# Side-chain substitutions in a minibinder against sigma-70

The starting design was a helical minibinder of 66 residues, modelled against a sequence from the RNA polymerase subunit sigma-70 of Erysipelotrichaceae.

Target sequence: MTPKEFLNQPFELNKEIERKKRKAADYREMMVVAKSPGFEEHNNSNPSTESSALRYLNKAMELEDEVVEDYKELEKVKREVDEAIEQVEDFKLQKVLRCRYVCLMSIRQMSDYLGYSPRWTKRLNNQAVEDFEKSHPQATPKPLPVPLSRV

Starting binder sequence: MSEEEIEAEKFLEKIYKEIEKAKSLDELFDILEKLWDYGDPFDDPDLGEAYYAAKAQFRKIIREKQ

Backbone model:
Amino acid sequence: MTPKEFLNQPFELNKEIERKKRKAADYREMMVVAKSPGFEEHNNSNPSTESSALRYLNKAMELEDEVVEDYKELEKVKREVDEAIEQVEDFKLQKVLRCRYVCLMSIRQMSDYLGYSPRWTKRLNNQAVEDFEKSHPQATPKPLPVPLSRV
Amino acid sequence: MSEEEIEAEKFLEKIYKEIEKAKSLDELFDILEKLWDYGDPFDDPDLGEAYYAAKAQFRKIIREKQ
Repeated sequence: MTPKEFLNQPFELNKEIERKKRKAADYREMMVVAKSPGFEEHNNSNPSTESSALRYLNKAMELEDEVVEDYKELEKVKREVDEAIEQVEDFKLQKVLRCRYVCLMSIRQMSDYLGYSPRWTKRLNNQAVEDFEKSHPQATPKPLPVPLSRV
Repeated sequence: MSEEEIEAEKFLEKIYKEIEKAKSLDELFDILEKLWDYGDPFDDPDLGEAYYAAKAQFRKIIREKQ
């Protein structure tokens, strides 16, 4: 795993978590539609509609349970990345790396937070990544990422 | 076209045919499940088009049963 891939682990995992959250929300919306008053009898007397709504809800809840576990893994991976960032000697570059790769800030958010222009912030980020690569050439401090079981 | 692009195109052609034939909520849910399992409709414009087409058909079925 390259140093850039190591640094990007929290972003990639967060992206997958957000995908699962959207998927679960989509399934809950379909459950609500399946139970809508215009779709069902007055007292929910249509068993097939209730069965569909329960199916959609169960699939959404399964995804939500996975998201809970994925957030725990995200925090673990953020700690590992943060520990590796501590090896960067320059305090300014260390702070830049934490903003970008642990807190997952956009360049604009970093610019506002750090008080630099967006252009200068991007240059500092590129320099910070280069310094990190010198400290961590092709091997990460730990053998992760562990692929989350994706099925 | 790469092998992955050819496979994606075949997948989408099958999905559009399934949307066209779908007449129940469960059939459309199965289609949406396949789309989500294939990729992220909010990241891939081609998946997004199929996703919104399936959602439109889903809402149409709801309105027609009212």

The binder faced the target with its second and third helices and the loop between them. On helix 2, binder F29 lay among target Y27, M30, R55, Y56 and K59, and binder W36 rested against target R19, R22 and K23. Acidic side chains along this helix and the loop paired with the target's lysines and arginines. From helix 3, binder Y51 and K55 reached target D26, while binder F58 and I62 covered a nonpolar patch around target V33.

All structures and binding outcomes described here were computed, and none was measured. Each trial made one substitution in the template, meaning the best design up to that point, and was compared with it.

## Trial 1: I62->V

The substitution I62->V, near the end of binder helix 3, was predicted to strengthen binding. Isoleucine had touched target V33 and F39, whereas valine, one carbon smaller, touched only V33. Binder L25 and K65 also left target F39, and binder F58 gained a contact with target Y56.

The smaller side chain may have let helix 3 settle more favorably against the target while preserving the nonpolar contact with V33, although the contacts alone did not establish this. The V62 variant became the template.

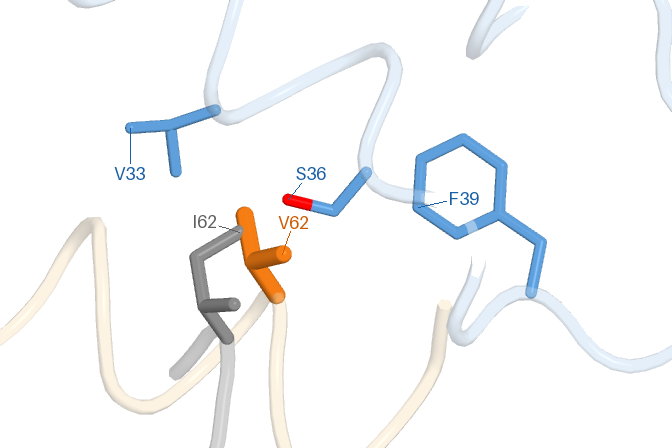
Binder I62->V beside target V33, S36 and F39, with the old side chain in gray, the new one in orange and target residues in blue. Here and below, any dashes link polar atoms that lie close in one sampled model; only those that persist from model to model count as bonds in the text.

## Trial 2: D43->E

In the binder loop, D43->E was predicted to be neutral. The aspartate had paired with target K15 in the starting model, but had no stable partner in the template. Glutamate, with the same charge and a longer reach, formed a salt bridge with target R22, and binder K55 gained a contact with target M30.

An exposed salt bridge often contributes little, because water already solvates both charges well, and that may have applied here. The template kept D43.

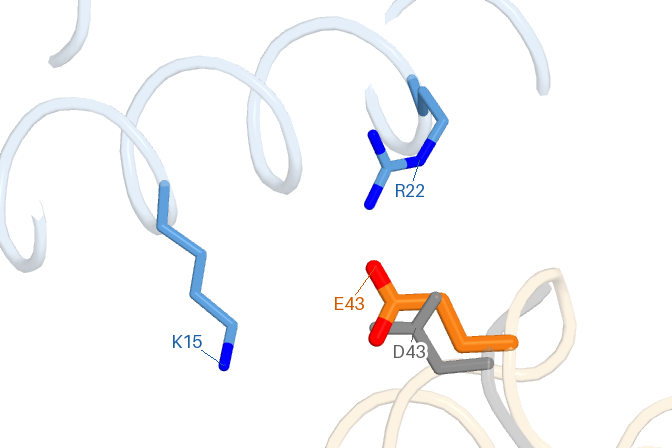
Binder D43->E with target K15 and R22.

## Trial 3: K55->Y

Computed binding went down sharply with K55->Y in binder helix 3. The lysine had formed salt bridges with target D26 and E29. Tyrosine made neither, and only grazed target E29, M30 and V33.

A long, flexible, positively charged side chain suited this acidic spot on an otherwise largely basic surface. The neutral ring apparently gave up that attraction without burying enough surface to compensate. K55 was retained.

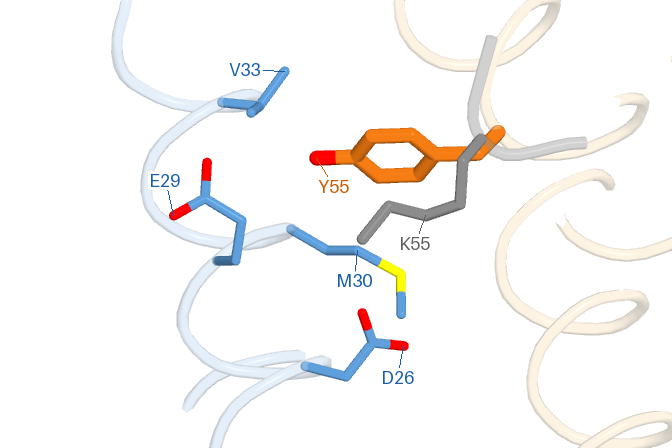
Binder K55->Y with target D26, E29, M30 and V33.

## Trial 4: Q66->Y

At the binder's C terminus, Q66->Y was predicted to weaken binding. Both glutamine and tyrosine lay against target F39, and in the variant binder L25 regained its contact with that residue.

Although neighboring aromatic rings can interact favorably, the tyrosine brought no predicted benefit, and the contacts did not explain the decline. As in trial 1, more contact with target F39 did not go with a better result. Glutamine stayed in place.

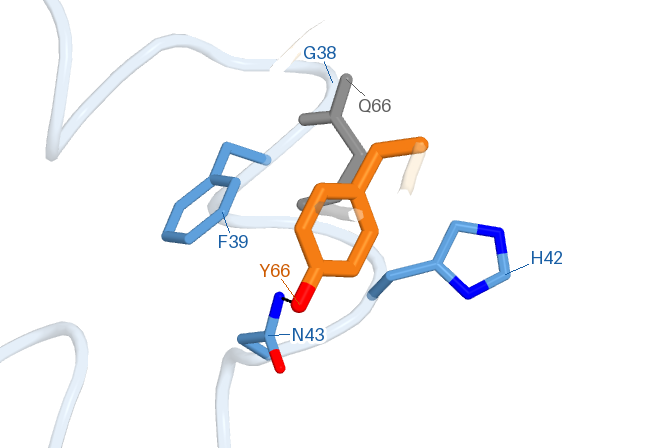
Binder Q66->Y near target G38, F39, H42 and N43, with the old binder laid onto the new pose.

## Trial 5: L25->W

The substitution L25->W, at the start of binder helix 2, was predicted to be strongly deleterious. Leucine had touched target A34 and T49 and taken part in a backbone hydrogen bond with target Y56. Tryptophan kept these interactions and also reached target F39 and S52.

Further along the helix, binder D26 lost its hydrogen bonding to target Y56, and binder F29 left target M30. Binder E33 gained a salt bridge with target K23 and a hydrogen bond to target Y27. These scattered changes suggested that the bulky indole had shifted the helix, although no single lost contact clearly accounted for the result. The template kept L25.

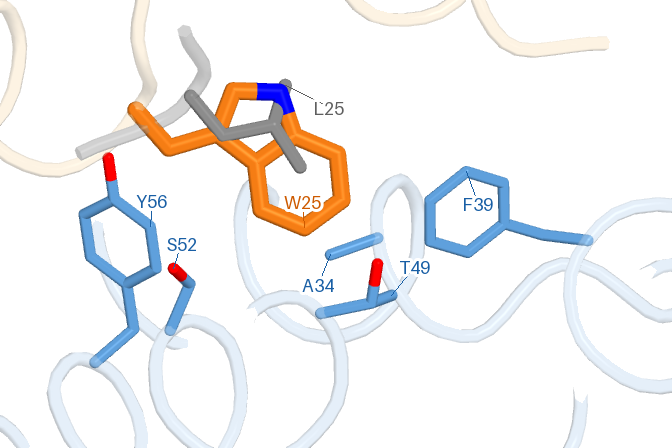
Binder L25->W with target A34, F39, T49, S52 and Y56.

## Trial 6: F58->Y

With F58->Y in binder helix 3, computed binding was essentially unchanged. The tyrosine ring met target M30, V33 and Y56, as phenylalanine had, and its hydroxyl added a hydrogen bond to the backbone of target M30.

A polar group entering an interface must shed water, so the new bond may have done little more than repay that cost. F58 remained in the template.

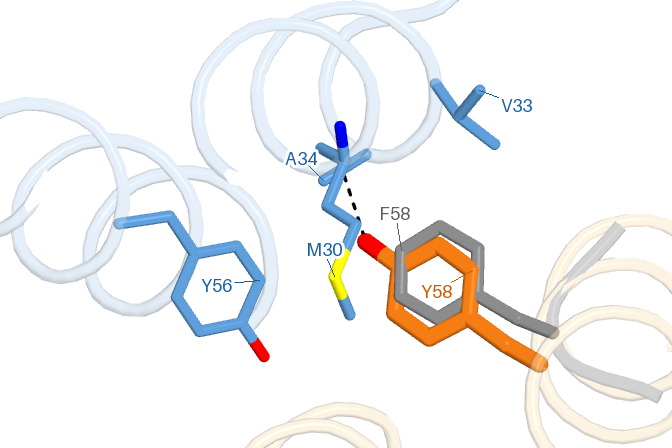
Binder F58->Y with target M30, V33, A34 and Y56.

## Trial 7: F58->E

At the same binder position, F58->E was predicted to be deleterious. Glutamate still touched target M30 and V33 but did not reach target Y56. Binder D26 lost its hydrogen bonding to Y56, and binder F29 exchanged its contact with target M30 for a backbone hydrogen bond with Y56. Binder L25 and L32 gained contacts with target S52 and Y27, respectively.

The likely difficulty was a carboxylate placed against methionine and valine, where it would lose hydration without finding a positive partner. The substitution was not carried forward.

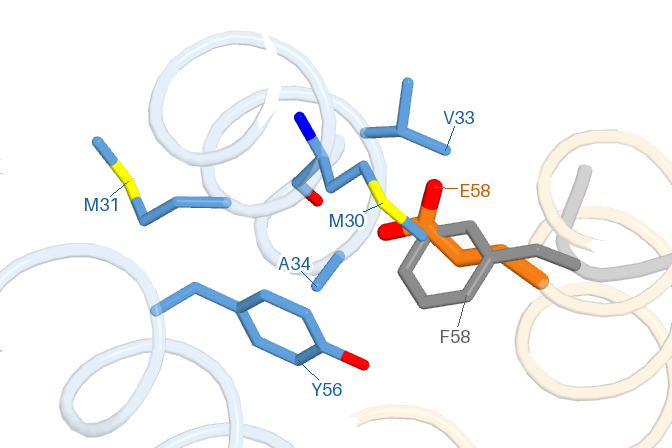
Binder F58->E with target M30, M31, V33, A34 and Y56.

## Trial 8: E33->K

The charge reversal E33->K in binder helix 2 was predicted to weaken binding greatly. Glutamate had formed salt bridges with target R55 and K59 and had also lain along the K59 side chain. The variant could not be placed reliably on the target, so its contacts could not be interpreted.

Lysine would have removed the attraction to these basic residues and introduced repulsion, a plausible cause of the loss. The template retained E33.

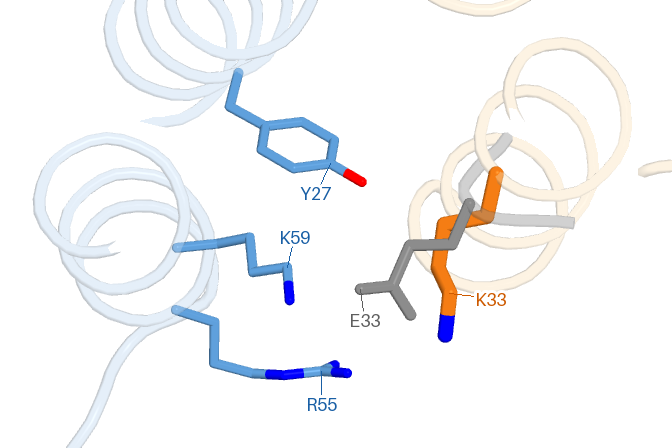
Binder E33->K with target Y27, R55 and K59.

## Trial 9: E33->L

Computed binding also fell steeply with E33->L. The leucine rested against target Y27, but the salt bridges with target R55 and K59 were gone, and binder D26 lost its backbone hydrogen bond with target Y56.

Leucine is uncharged and favors helices, so repulsion or a broken helix was an unlikely explanation. The result pointed to a need for the negative charge itself, which a nonpolar contact did not replace. E33 again stayed.

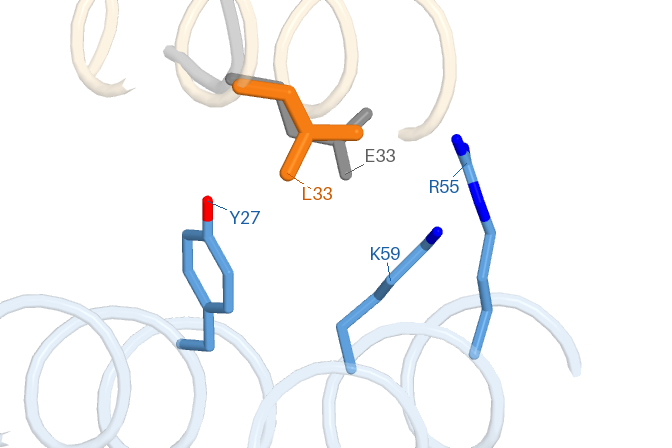
Binder E33->L with target Y27, R55 and K59.

## Trial 10: F58->P

The substitution F58->P was predicted to be severely deleterious. Phenylalanine had bridged target M30, V33 and Y56, while the proline variant gave no trustworthy binding arrangement.

Proline lacks the amide hydrogen needed for helical hydrogen bonding and restricts the backbone. Within binder helix 3 it probably disturbed the structure that presented K55 and V62 to the target, in addition to removing the aromatic ring. The template was unchanged.

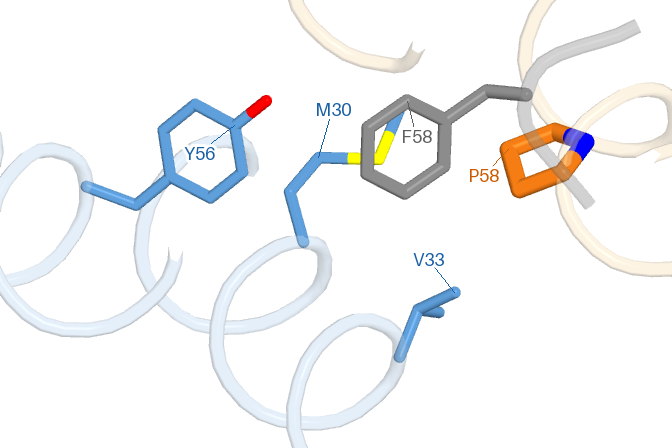
Binder F58->P with target M30, V33 and Y56.

## Trial 11: F29->V

A large drop in computed binding followed F29->V in binder helix 2. The phenylalanine had occupied the middle of the interface, surrounded by target Y27, M30, R55, Y56 and K59. With valine, the binder's position became uncertain.

The tyrosines, the methionine and the aliphatic stems of the basic residues offered a good setting for a broad, flat ring. Valine was probably too short to fill this space, and its branching near the backbone is also less favorable in a helix. F29 was kept.

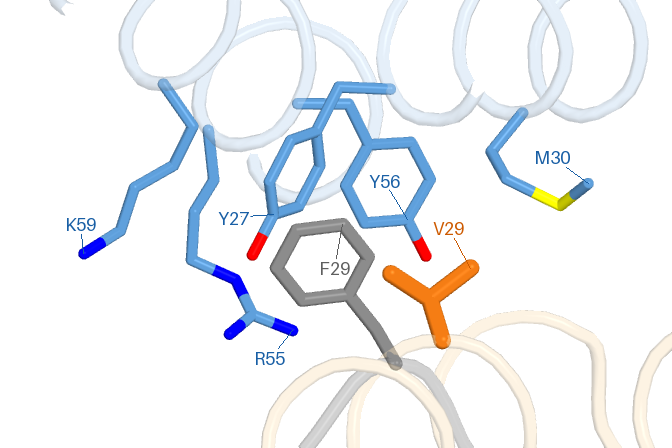
Binder F29->V with target Y27, M30, R55, Y56 and K59.

## Trial 12: F58->T

The substitution F58->T was predicted to leave binding about the same. Threonine touched target M30 but no longer V33 or Y56. Binder V62 also left target V33, and binder R59 lost a salt bridge with target E29. In exchange, binder L25 met target V33 and F39, and binder K65 returned to F39.

Neighboring residues apparently compensated for the smaller side chain. Position 58 therefore did not seem to require a ring, which supported charge and backbone disruption as the explanations for the glutamate and proline results. With no gain predicted, the template kept F58.

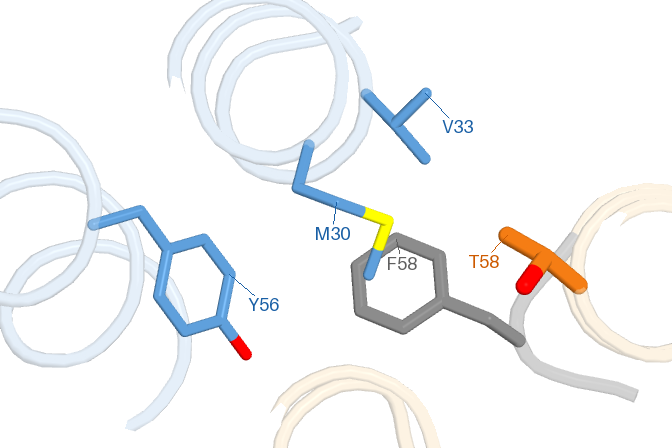
Binder F58->T with target M30, V33 and Y56.

## Trial 13: W36->Q

Toward the end of binder helix 2, W36->Q was predicted to weaken binding substantially. Tryptophan had lain against target R19, R22, K23 and Y27, with a hydrogen bond to target D26 and a backbone hydrogen bond with R19. No dependable model of the complex emerged for the variant.

Glutamine can donate hydrogen bonds, but it lacks a broad nonpolar face to set against arginine and lysine side chains. Loss of that face was a likely cause. The substitution was discarded.

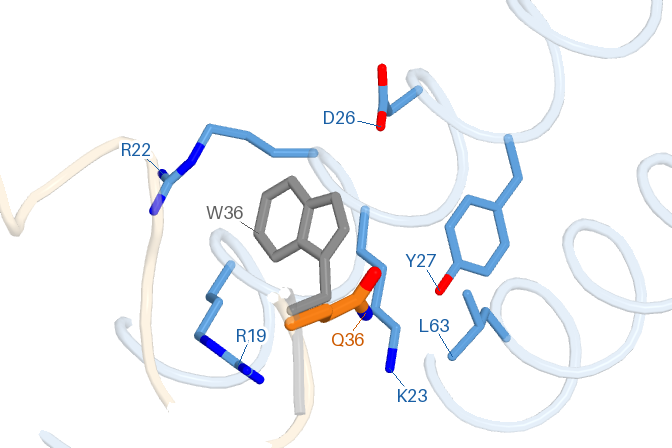
Binder W36->Q near target R19, R22, K23, D26, Y27 and L63, with the variant laid onto the earlier design's pose.

## Trial 14: W36->F

At the same binder position, W36->F was predicted to be beneficial. Phenylalanine kept the contact with target K23 and the backbone hydrogen bond with target R19, but gave up the indole's other contacts, including the hydrogen bond to target D26.

Binder L32 now met target Y27 and Y56, and binder F29 gained a backbone hydrogen bond with Y56. Binder D26 lost its hydrogen bonding to Y56, and F29 left target M30. The same losses had occurred in trials 5 and 7, so they did not in themselves decide the outcome.

The smaller ring may have preserved an aromatic face against target K23 while allowing helix 2 to seat better. This variant, carrying both F36 and V62, became the template.

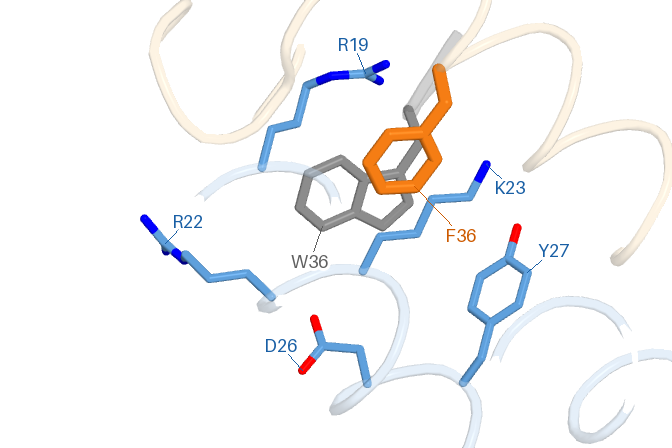
Binder W36->F with target R19, R22, K23, D26 and Y27.

## Trial 15: E33->Q

Computed binding went far down with E33->Q. In the new template, binder E33 formed salt bridges with target K23 and K59 and a hydrogen bond to target Y27. The glutamine variant had no well-defined position on the target.

Glutamine has nearly the shape of glutamate and can still form hydrogen bonds, making this the cleanest test of charge at position 33. Together with lysine and leucine, it indicated that the carboxylate was the important feature. E33 was retained.

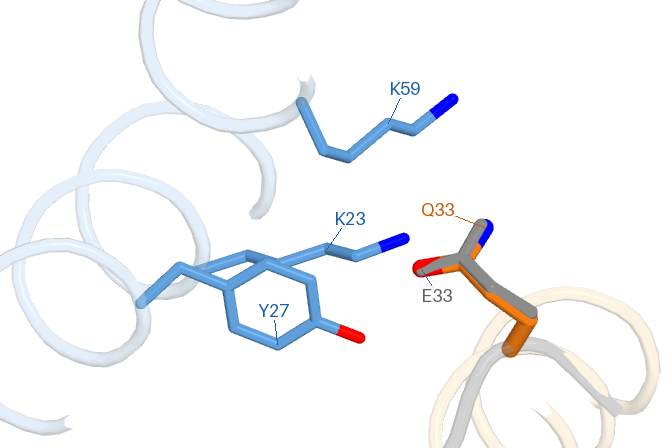
Binder E33->Q near target K23, Y27 and K59, with the variant laid onto the earlier design's pose.

## Trial 16: F36->V

The binder substitution F36->V was predicted to be highly deleterious. Phenylalanine had rested against target K23, with a backbone hydrogen bond to target R19, whereas the valine variant could not be docked with confidence.

Nonpolar character alone was apparently insufficient. Of the residues tried here, only phenylalanine and tryptophan supported a reliable complex, suggesting a need for the reach and flat face of a ring. The template kept F36.

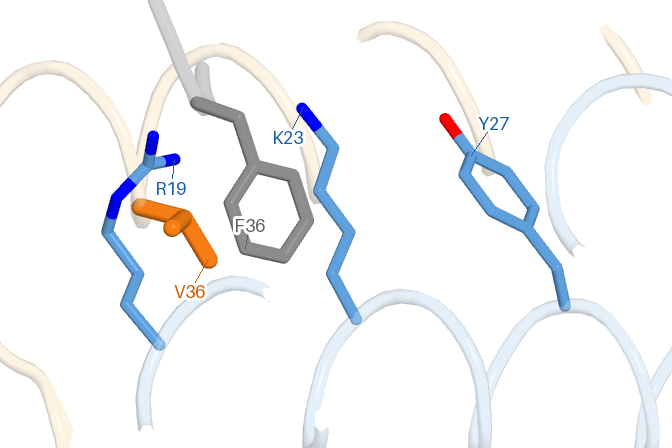
Binder F36->V with target R19, K23 and Y27.

## The resulting design

The best design overall came from trial 14 and carried W36->F and I62->V. Its interface was modelled with confidence, and it was predicted to bind much more strongly than the starting design.

Final binder sequence: MSEEEIEAEKFLEKIYKEIEKAKSLDELFDILEKLFDYGDPFDDPDLGEAYYAAKAQFRKIVREKQ

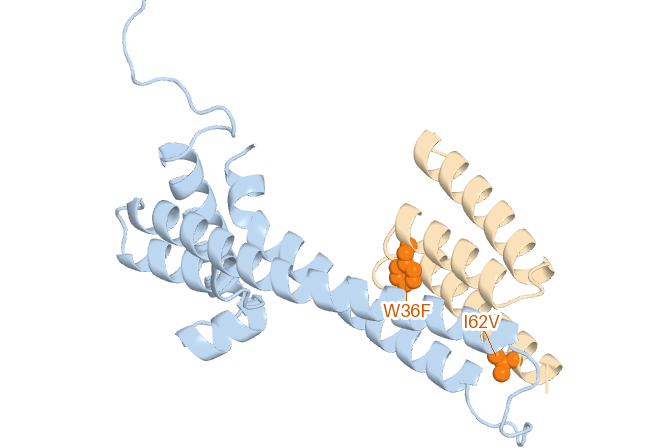
The final complex, with the target in pale blue, the binder in pale orange and the side chains that differ from the start as orange spheres.

## What the predictions favor for this target

The predictions favored aromatic side chains flanked by complementary charges. On binder helix 2, position 29 called for a large ring among target Y27, R55, Y56 and K59. Position 36 called for a ring against target K23, with phenylalanine preferred to tryptophan. Between them, position 33 needed a negative charge facing the target's lysines. On helix 3, position 55 favored a positive charge near target D26 and E29.

Around target M30, V33 and A34, modest uncharged side chains were sufficient. Leucine was preferred to tryptophan at binder position 25, and valine to isoleucine at 62, while position 58 accepted phenylalanine, tyrosine or threonine. Loop position 43 tolerated either acidic residue.

The models argued against removing the charge at binder position 33 or 55, replacing the ring at 29 or 36 with a small side chain, placing an acid or proline at 58, and adding aromatic bulk at 25 or 66. Extra contacts alone were a poor guide, since both substitutions that improved predicted binding made a side chain smaller.